# Substitutions in an antibody Fv against a DUF7344 protein

A leucine in a surface loop, flanked by a serine and another leucine, marks the site on the target, a DUF7344 domain-containing protein from unclassified Halobacteriales.

Target sequence: MPGTEQTPTEAGAQSDRIPDEVVADLLAEDRCRHVLAALYAADGPVTVCDLARAVLAREHGVDPDAVDEAEAAAVRENLFQEHLPRLTPTGLVEYDSLLGSVSVGTDDERVRAAVE

Starting Fv: VH: DVQLQESGPSLVKPSQTLSLTCSVTGDSIESDPWSWIRKFPGNRLEYMGYVLPDGYIVYNPSLKSRISITRDTSKNQYYLDLNSVTTEDTATYYCANPARGYWGQGTLVTVSA VL: DIVLTQSPATLSVTPGNSVSLSCRASQSVSNYLHWYQQKSHESPRLLIKYTSESMSGIPSRFSGSGSGTDFTLSINSVETEDFGMYFCQQNYGLPGTFGGGTKLEIK

Structure prediction before any mutation:
């Protein structure tokens, strides 16, 4: 059951806006999970630089302050080239190019449950 | 007051590289994303790319094979290079900080043999 | 790319009357839709950001509304200095894109 409402609210209706198979494909990729986890843990928008550090920290199991900056820069490039383009069309993640920041878009309980 | 000023050649020959400088006073180019935007004859605007506060560059995918944006924080300037230009690259080129609503006056670059 | 379609292409109005300019996105841009004014020989001027947030110094007769795919710039009681081009711009997708513009002209 999918997605964002454009009509009067359907009481208990169906529709998840994001198909189950799209959610499954995104969650199959470790870095996508770490992006989503980092954003759900944040209290609002996060710069792409800080998001890259948070993702790398989760991948290595360390504090964000302890990550290698060159590796974080590589993660930042990978986020822009691969993961943000996959995540933003789904509405799960929003990128604001005016500020260079990333935030949670649609809060999907299947996704939140999987990454928390 | 924040001021942005584009500078560079007004005429470029086909197949050459178009090179422009944006000089910024009154604000740091490390404060926000700073952009290059162009306006073609006929009022069509195209977002070309921008530099993030930490120096990472984001390009319009349609230009990615020919565009380069760089910066020099010590001069508070950022730059546009557009390679292999054709007459279709004739446009007014703007530097801008869209989040703050700051725009340069624009510089017309004509690509002509 | 996300296509922004502005209508009408030209809008003729007598000063004092109110107008609405439409911008329709080919897919949702959330609230990441901004409005610019550009008069002849001037740079674009940001009027409204994030659908409805007026920039400092913009007259209160300008307002923005909408969401998702359908957006409107309203100008109440058009004044002679308001004539010129109006562009919408989205920064939700990559790349950000502009609409084709609406020319506001005196009737």
């Amino acid at each position: 059951m999918p997605g964002t409402e454009q009509t009067p609210t359907e009481a208990g209706a169906q529709s998840d806006r994001i198909p189950d198979e799209v959610v499954a494909d995104l969650l199959a990729e470790d870095r996508c999970r770490h992006v989503l986890a980092a954003l759900y843990a944040a209290d609002g928008p996060v710069t792409v630089c800080d998001l890259a550090r948070a993702v790398l920290a989760r991948e290595h199991g360390v504090d964000p302050d302890a990550v290698d900056e060159a590796e974080a820069a590589a993660v930042r490039e990978n986020l822009f080239q691969e993961h943000l383009p996959r995540l933003t069309p789904t509405g799960l993640v929003e990128y604001d190019s005016l500020l260079g920041s990333v935030s949670v878009g649609t809060d999907d309980e299947r996704v939140r449950a999987a990454v928390e | 007051d924040v001021q942005l000023q584009e500078s560079g050649p007004s005429l470029v020959k086909p197949s050459q590289t178009l090179s422009l400088t944006c000089s910024v006073t009154g604000d740091s180019i490390e404060s926000d994303p700073w952009s290059w935007i162009r306006k073609f004859p006929g009022n069509r605007l195209e977002y070309m790319g921008y530099v993030l506060p930490d120096g990472y560059i984001v390009y319009n995918p349609s230009l990615k094979s020919r565009i380069s944006i760089t910066r020099d924080t010590s001069k508070n300037q950022y730059y546009l290079d557009l390679n292999s230009v054709t007459t279709e690259d004739t446009a007014t080129y703007y530097c801008a900080n869209p989040a703050r609503g700051y725009w340069g006056q624009g510089t017309l670059v004509t690509v002509s043999a | 790319d996300i296509v922004l379609t502005q209508s009408p292409a030209t809008l003729s109005v007598t000063p004092g009357n109110s107008v609405s300019l439409s911008c329709r996105a080919s897919q949702s841009v959330s609230n990441y839709l901004h409005w610019y004014q550009q008069k002849s020989h001037e740079s674009p001027r940001l009027l409204i950001k994030y659908t409805s947030e007026s920039m400092s110094g913009i007259p209160s007769r300008f307002s923005g509304s909408g969401s998702g795919t359908d957006f409107t710039l309203s100008i109440n009681s058009v004044e002679t200095e308001d004539f010129g081009m109006y562009f919408c711009q989205q920064n939700y997708g990559l790349p950000g894109t502009f609409g084709g513009g609406t020319k506001l002209e005196i009737k």

All structures and outcomes here are computed, with a predicted score rather than an experiment judging each variant. Binder residues carry HC (heavy chain) or LC (light chain) and are numbered sequentially along each chain; unprefixed residues are the target's.

Initially, HC CDR2 meets helical Arg76, Glu77 and Phe80, the LC meets Glu94 and Asp96 on a strand, and both chains touch loop residue Leu98.

## HC proline 98 to leucine, LC asparagine 91 to serine

What follows from changing both CDR3 loops?

Prediction: The variant outperforms the start in silico and becomes the current lead. HC Leu98 packs against target Leu98, which proline only grazed. LC Ser91 still hydrogen-bonds to Asp96 and Ser97, now pairing backbones with Ser97 and resting against it and Leu98. LC Leu94 also reaches Tyr95. A closer fit around the loop may explain the joint gain.

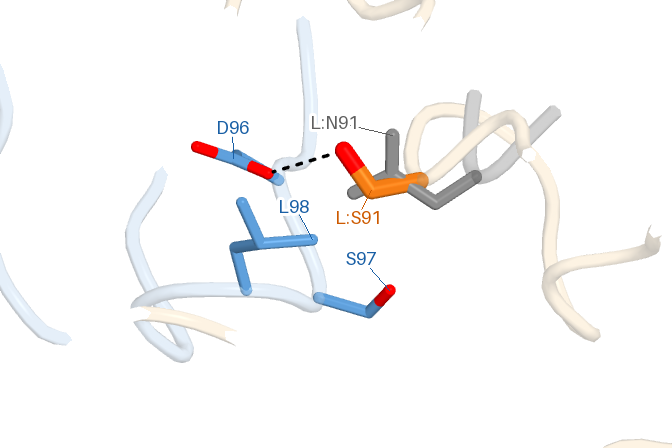
LC asparagine 91 (gray) to serine (orange), with target Asp96, Ser97 and Leu98 (blue). These views use one predicted model apiece and draw its polar contacts as dashes; the text follows the consensus of the predictions, so the two can differ.

## HC leucine 52 to glutamine, LC tyrosine 92 to leucine

How do an added amide and a removed ring fare?

Prediction: They score below the current lead. HC Gln52 trades Phe80 packing for a hydrogen bond to Tyr95. LC Leu92 stays against Glu94 but loses the bond to Thr88's backbone, while LC Ser30 releases Glu94. Uncovering hydrophobic Phe80 may contribute.

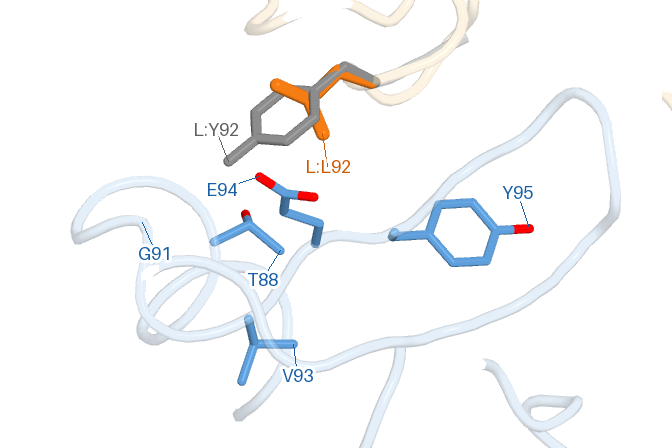
LC tyrosine 92 to leucine, near Thr88 and Glu94.

## HC alanine 99 to proline, LC tyrosine 92 to arginine

Do rigidity and positive charge suit the CDR3 loops?

Prediction: The variant is inferior by the score. HC Pro99 shifts from Leu98 to Leu99, and LC Arg92 exchanges the Thr88 bond for a Glu94 salt bridge. LC Ser30 and LC Tyr32 lose their Glu94 bonds, possibly offsetting that bridge.

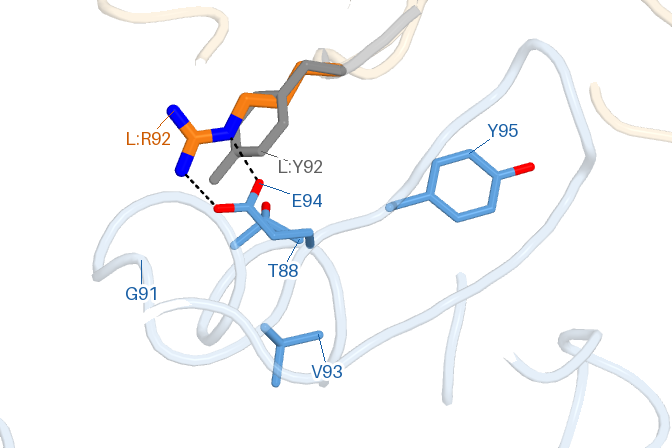
LC tyrosine 92 to arginine, near Thr88 and Glu94.

## HC tyrosine 50 to glutamine, LC tyrosine 92 to glycine

What happens without these two rings?

Prediction: The score is about level, and the current lead stays. HC Gln50 bonds to Ser97's backbone instead of Tyr95, while LC Gly92 gives up Thr88 and Glu94. Either the new bond compensates or these tyrosines are dispensable here.

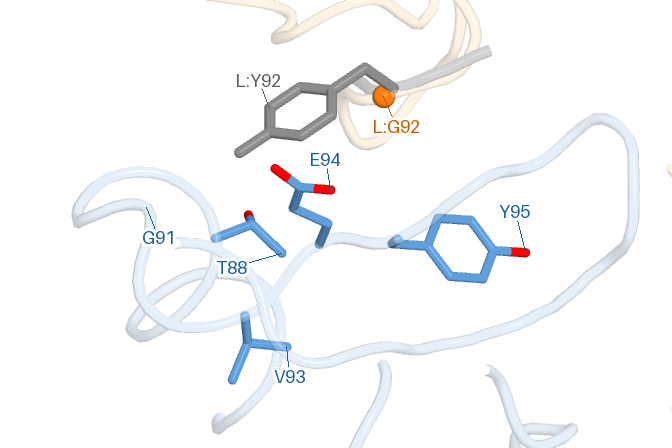
LC tyrosine 92 to glycine, near Thr88, Glu94 and Tyr95.

## HC proline 33 to isoleucine, HC tyrosine 56 to arginine

How do HC CDR1 and CDR2 respond together?

Prediction: The variant scores far below the current lead and cannot be placed reliably. HC Pro33 had touched Leu98 and Leu99; HC Tyr56 had lain against Arg76 and Phe80 and bonded to Glu77. Repulsion between the new arginine and Arg76 is one possible cause.

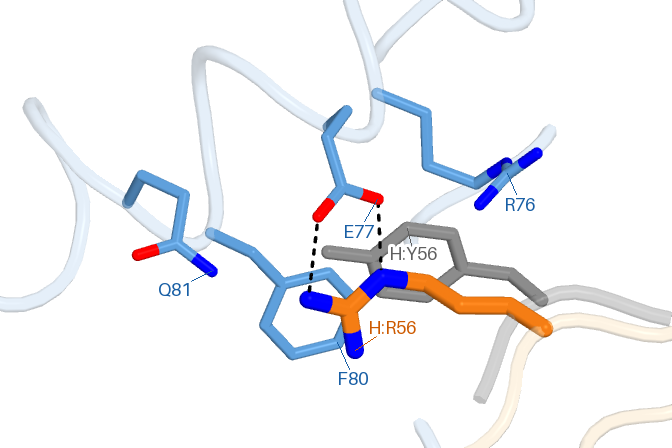
HC tyrosine 56 to arginine, near Arg76, Glu77 and Phe80.

## HC proline 33 to tryptophan, LC serine 91 to proline

What comes of removing one proline and adding another?

Prediction: The pair underperforms heavily in silico, leaving the pose uncertain. Proline lacks the hydroxyl and backbone NH that serine offers near Asp96 and Ser97, and tryptophan may crowd Leu98 and Leu99.

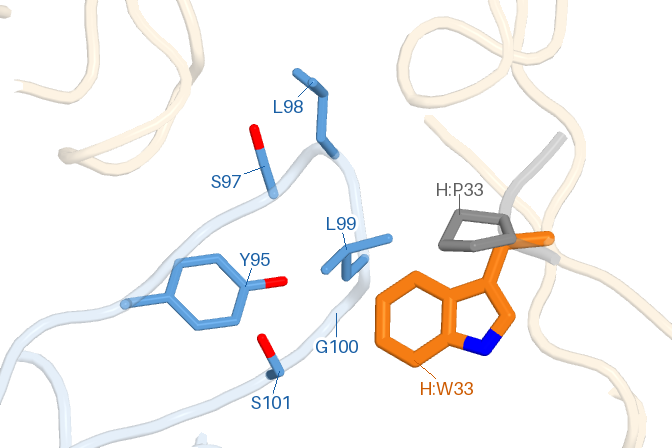
HC proline 33 to tryptophan, overlaid on the earlier pose near Leu98 and Leu99.

## HC aspartate 54 to tryptophan, LC tyrosine 50 to arginine

What does altering charge in both CDR2 loops do?

Prediction: The result is far inferior by the score, with no dependable docking. HC Asp54 had formed a salt bridge with Arg76, and LC Tyr50 a hydrogen bond with Asp96. Losing either could matter.

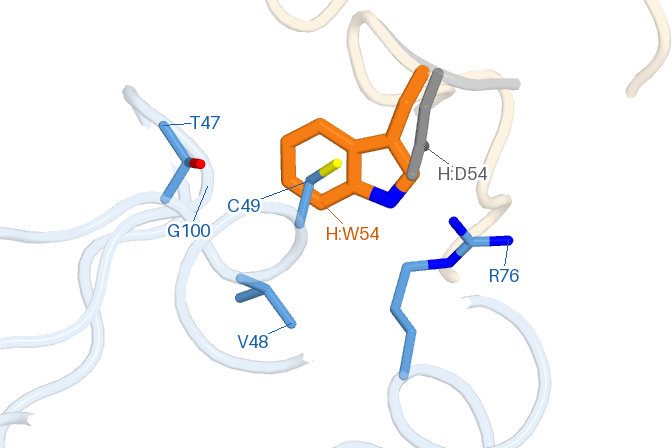
HC aspartate 54 to tryptophan, overlaid on the earlier pose near Cys49 and Arg76.

## HC proline 33 to valine, LC serine 54 to arginine

How do a small branch and an outlying charge fare?

Prediction: The variant roughly ties the current lead and is set aside. HC Val33, close to proline in size, keeps the Leu98 and Leu99 packing. LC position 54 makes no lasting contact either way.

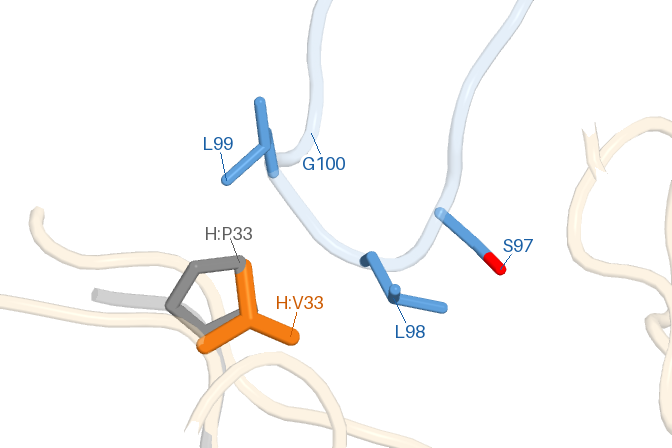
HC proline 33 to valine, near Leu98 and Leu99.

## HC aspartate 54 to tyrosine, LC tyrosine 92 to methionine

Does lower polarity suit these positions?

Prediction: This pair scores far below the current lead. HC Tyr54 still touches Cys49 but forfeits the Arg76 salt bridge. LC Met92 leaves Thr88 and Glu94, merely brushing Tyr95. The lost polar contacts plausibly explain the drop.

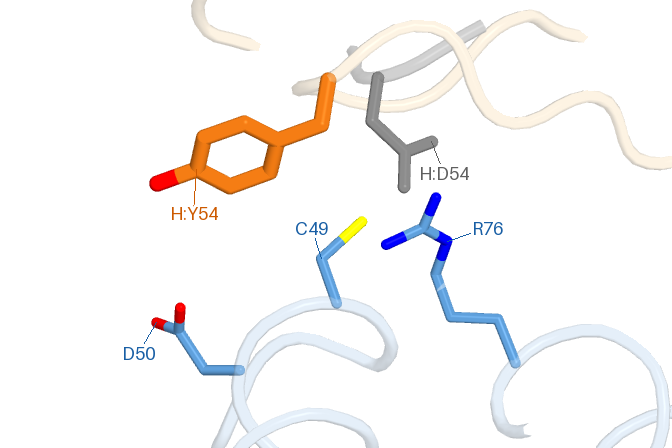
HC aspartate 54 to tyrosine, near Cys49 and Arg76.

## HC aspartate 54 to tyrosine, LC serine 91 to glycine

What if glycine accompanies that same tyrosine?

Prediction: The variant greatly underperforms in silico, and no trustworthy pose emerges. It removes both the charge facing Arg76 and the hydroxyl near Asp96, so their effects cannot be separated.

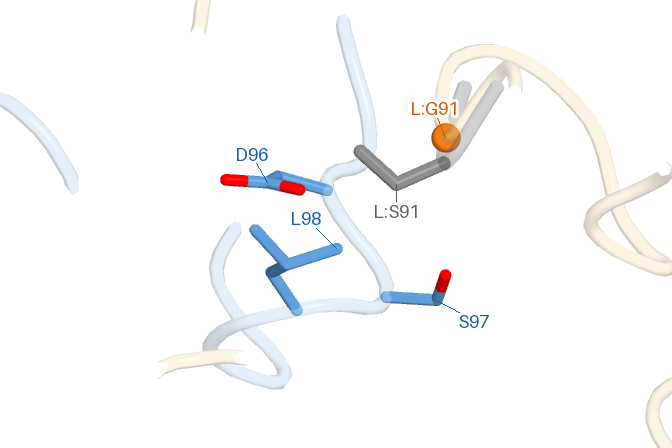
LC serine 91 to glycine, overlaid on the earlier pose near Asp96 and Ser97.

## HC aspartate 32 to histidine, HC alanine 99 to tyrosine

What do new rings in HC CDR1 and CDR3 bring?

Prediction: The variant is superior by the score and becomes the current lead. HC Tyr99 spans Leu98 and Leu99, where alanine reached only Leu98. HC His32 grazes Leu99, where aspartate had no stable contact. Broader hydrophobic cover may help, though neither substitution is isolated.

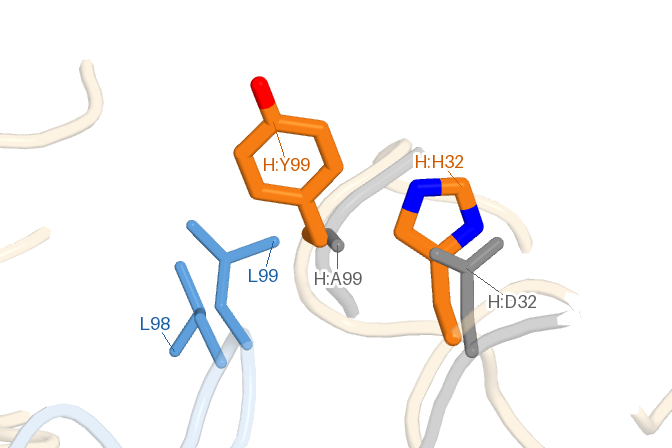
HC alanine 99 to tyrosine and HC aspartate 32 to histidine, near Leu98 and Leu99.

## HC proline 33 to valine, HC valine 58 to isoleucine

Do two modest hydrophobic changes register?

Prediction: They score below the current lead. HC Val33 still meets both leucines, and HC Ile58 still meets Phe80, so the contacts leave the decline unexplained.

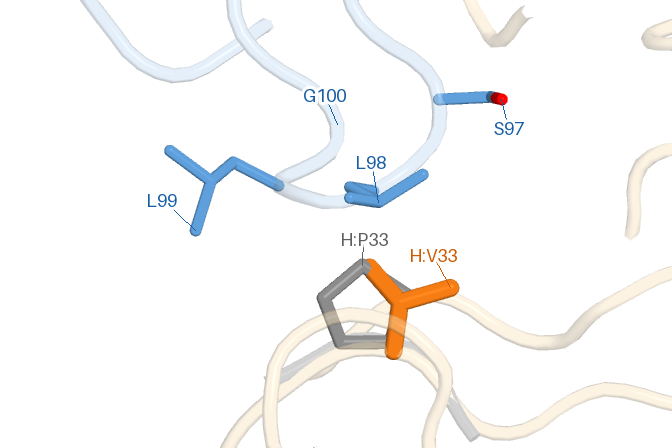
HC proline 33 to valine, near Ser97, Leu98 and Leu99.

## HC arginine 100 to asparagine, LC proline 95 to isoleucine

What about these other CDR3 positions?

Prediction: The variant scores above the current lead and replaces it. Neither position consistently touches the target before or after. Loop shape or charge could be involved, but direct contacts offer no explanation.

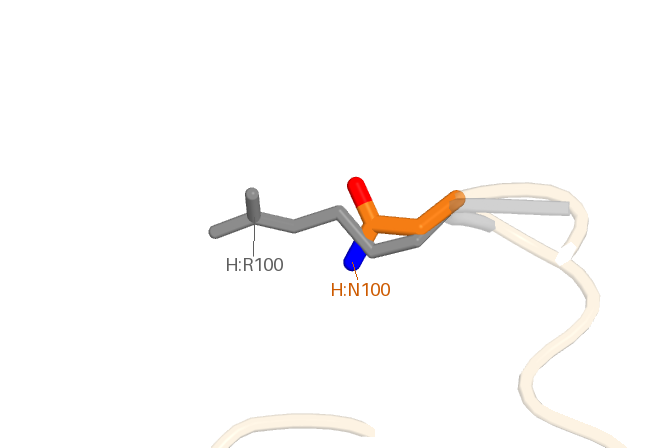
HC arginine 100 to asparagine, with no target residue close enough to draw.

## HC tyrosine 99 to alanine, LC serine 91 to asparagine

What happens when two starting residues return?

Prediction: The variant underperforms in silico. HC Ala99 loses Leu99. LC Asn91 keeps bonds to Asp96 and Ser97 but loses the backbone pairing and packing with Ser97, suggesting that the smaller serine fits more closely.

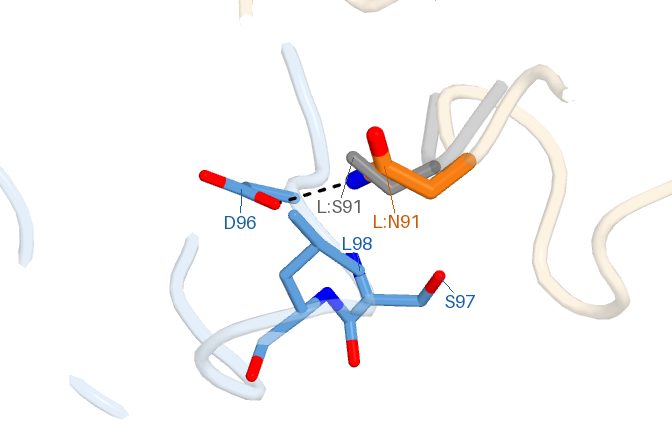
LC serine 91 to asparagine, near Asp96, Ser97 and Leu98.

## HC tyrosine 50 to lysine, LC tyrosine 92 to methionine

How do flexible side chains compare with rings here?

Prediction: They are far inferior by the score. HC Lys50 keeps a bond to Tyr95 and adds one to Ser97's backbone, but LC Met92 loses the bonds to the Thr88 and Val93 backbones. LC Ser91 also releases Asp96, and LC Leu94 leaves Leu84 and Pro85, suggesting wider LC loosening.

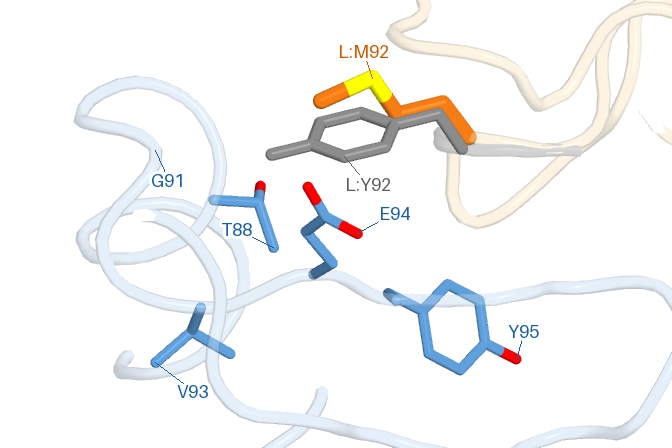
LC tyrosine 92 to methionine, near Thr88, Val93 and Tyr95.

## HC proline 33 to valine, HC tyrosine 99 to alanine

What if valine accompanies the return to alanine?

Prediction: The score is essentially unchanged, and the current lead stays. HC Val33 touches both leucines, while HC Ala99 keeps only Leu98. HC Tyr99 thus seems dispensable here, which points tentatively to LC Asn91 as the cost in the earlier double reversion.

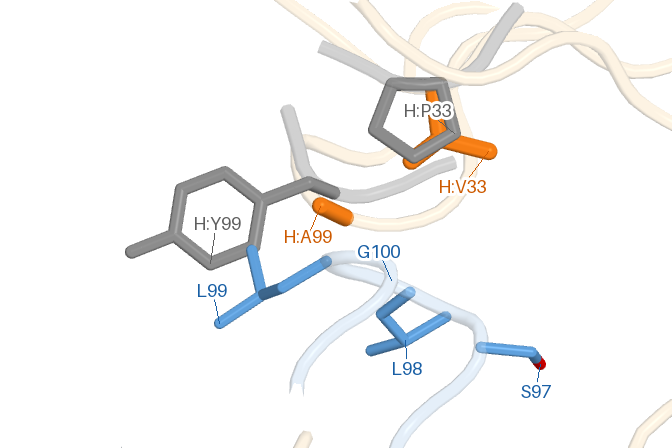
HC proline 33 to valine and HC tyrosine 99 to alanine, near Leu98 and Leu99.

## The final design and what the target favors

The best design scores far above the start and has a confident predicted interface. It carries HC His32, HC Leu98, HC Tyr99, HC Asn100, LC Ser91 and LC Ile95.

Final Fv: VH: DVQLQESGPSLVKPSQTLSLTCSVTGDSIESHPWSWIRKFPGNRLEYMGYVLPDGYIVYNPSLKSRISITRDTSKNQYYLDLNSVTTEDTATYYCANLYNGYWGQGTLVTVSA VL: DIVLTQSPATLSVTPGNSVSLSCRASQSVSNYLHWYQQKSHESPRLLIKYTSESMSGIPSRFSGSGSGTDFTLSINSVETEDFGMYFCQQSYGLIGTFGGGTKLEIK

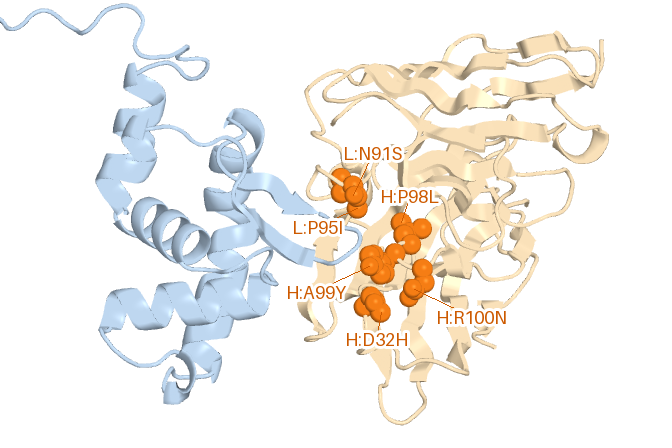
The final complex, with the target pale blue, the binder pale orange and substituted side chains as orange spheres.

Around the target loop, the predictions favor hydrophobic cover of Leu98 and Leu99 from HC positions 33, 98 and 99, with compact proline or possibly valine at HC 33. Small, polar LC Ser91 suits Asp96 and Ser97.

Along the helix, they favor acidic HC Asp54 opposite Arg76, with HC Leu52, HC Tyr56 and HC Val58 around Phe80. Along the strand, LC Ser30, LC Tyr32 and LC Tyr50 offer hydroxyls to Glu94 and Asp96. Tyrosine is the safest choice at LC 92, although glycine is tolerated in one pairing.

Because substitutions come in pairs, individual blame is uncertain, but the predictions argue against bulk at HC 33, aromatics at HC 54, proline or glycine at LC 91, and leucine, arginine or methionine at LC 92.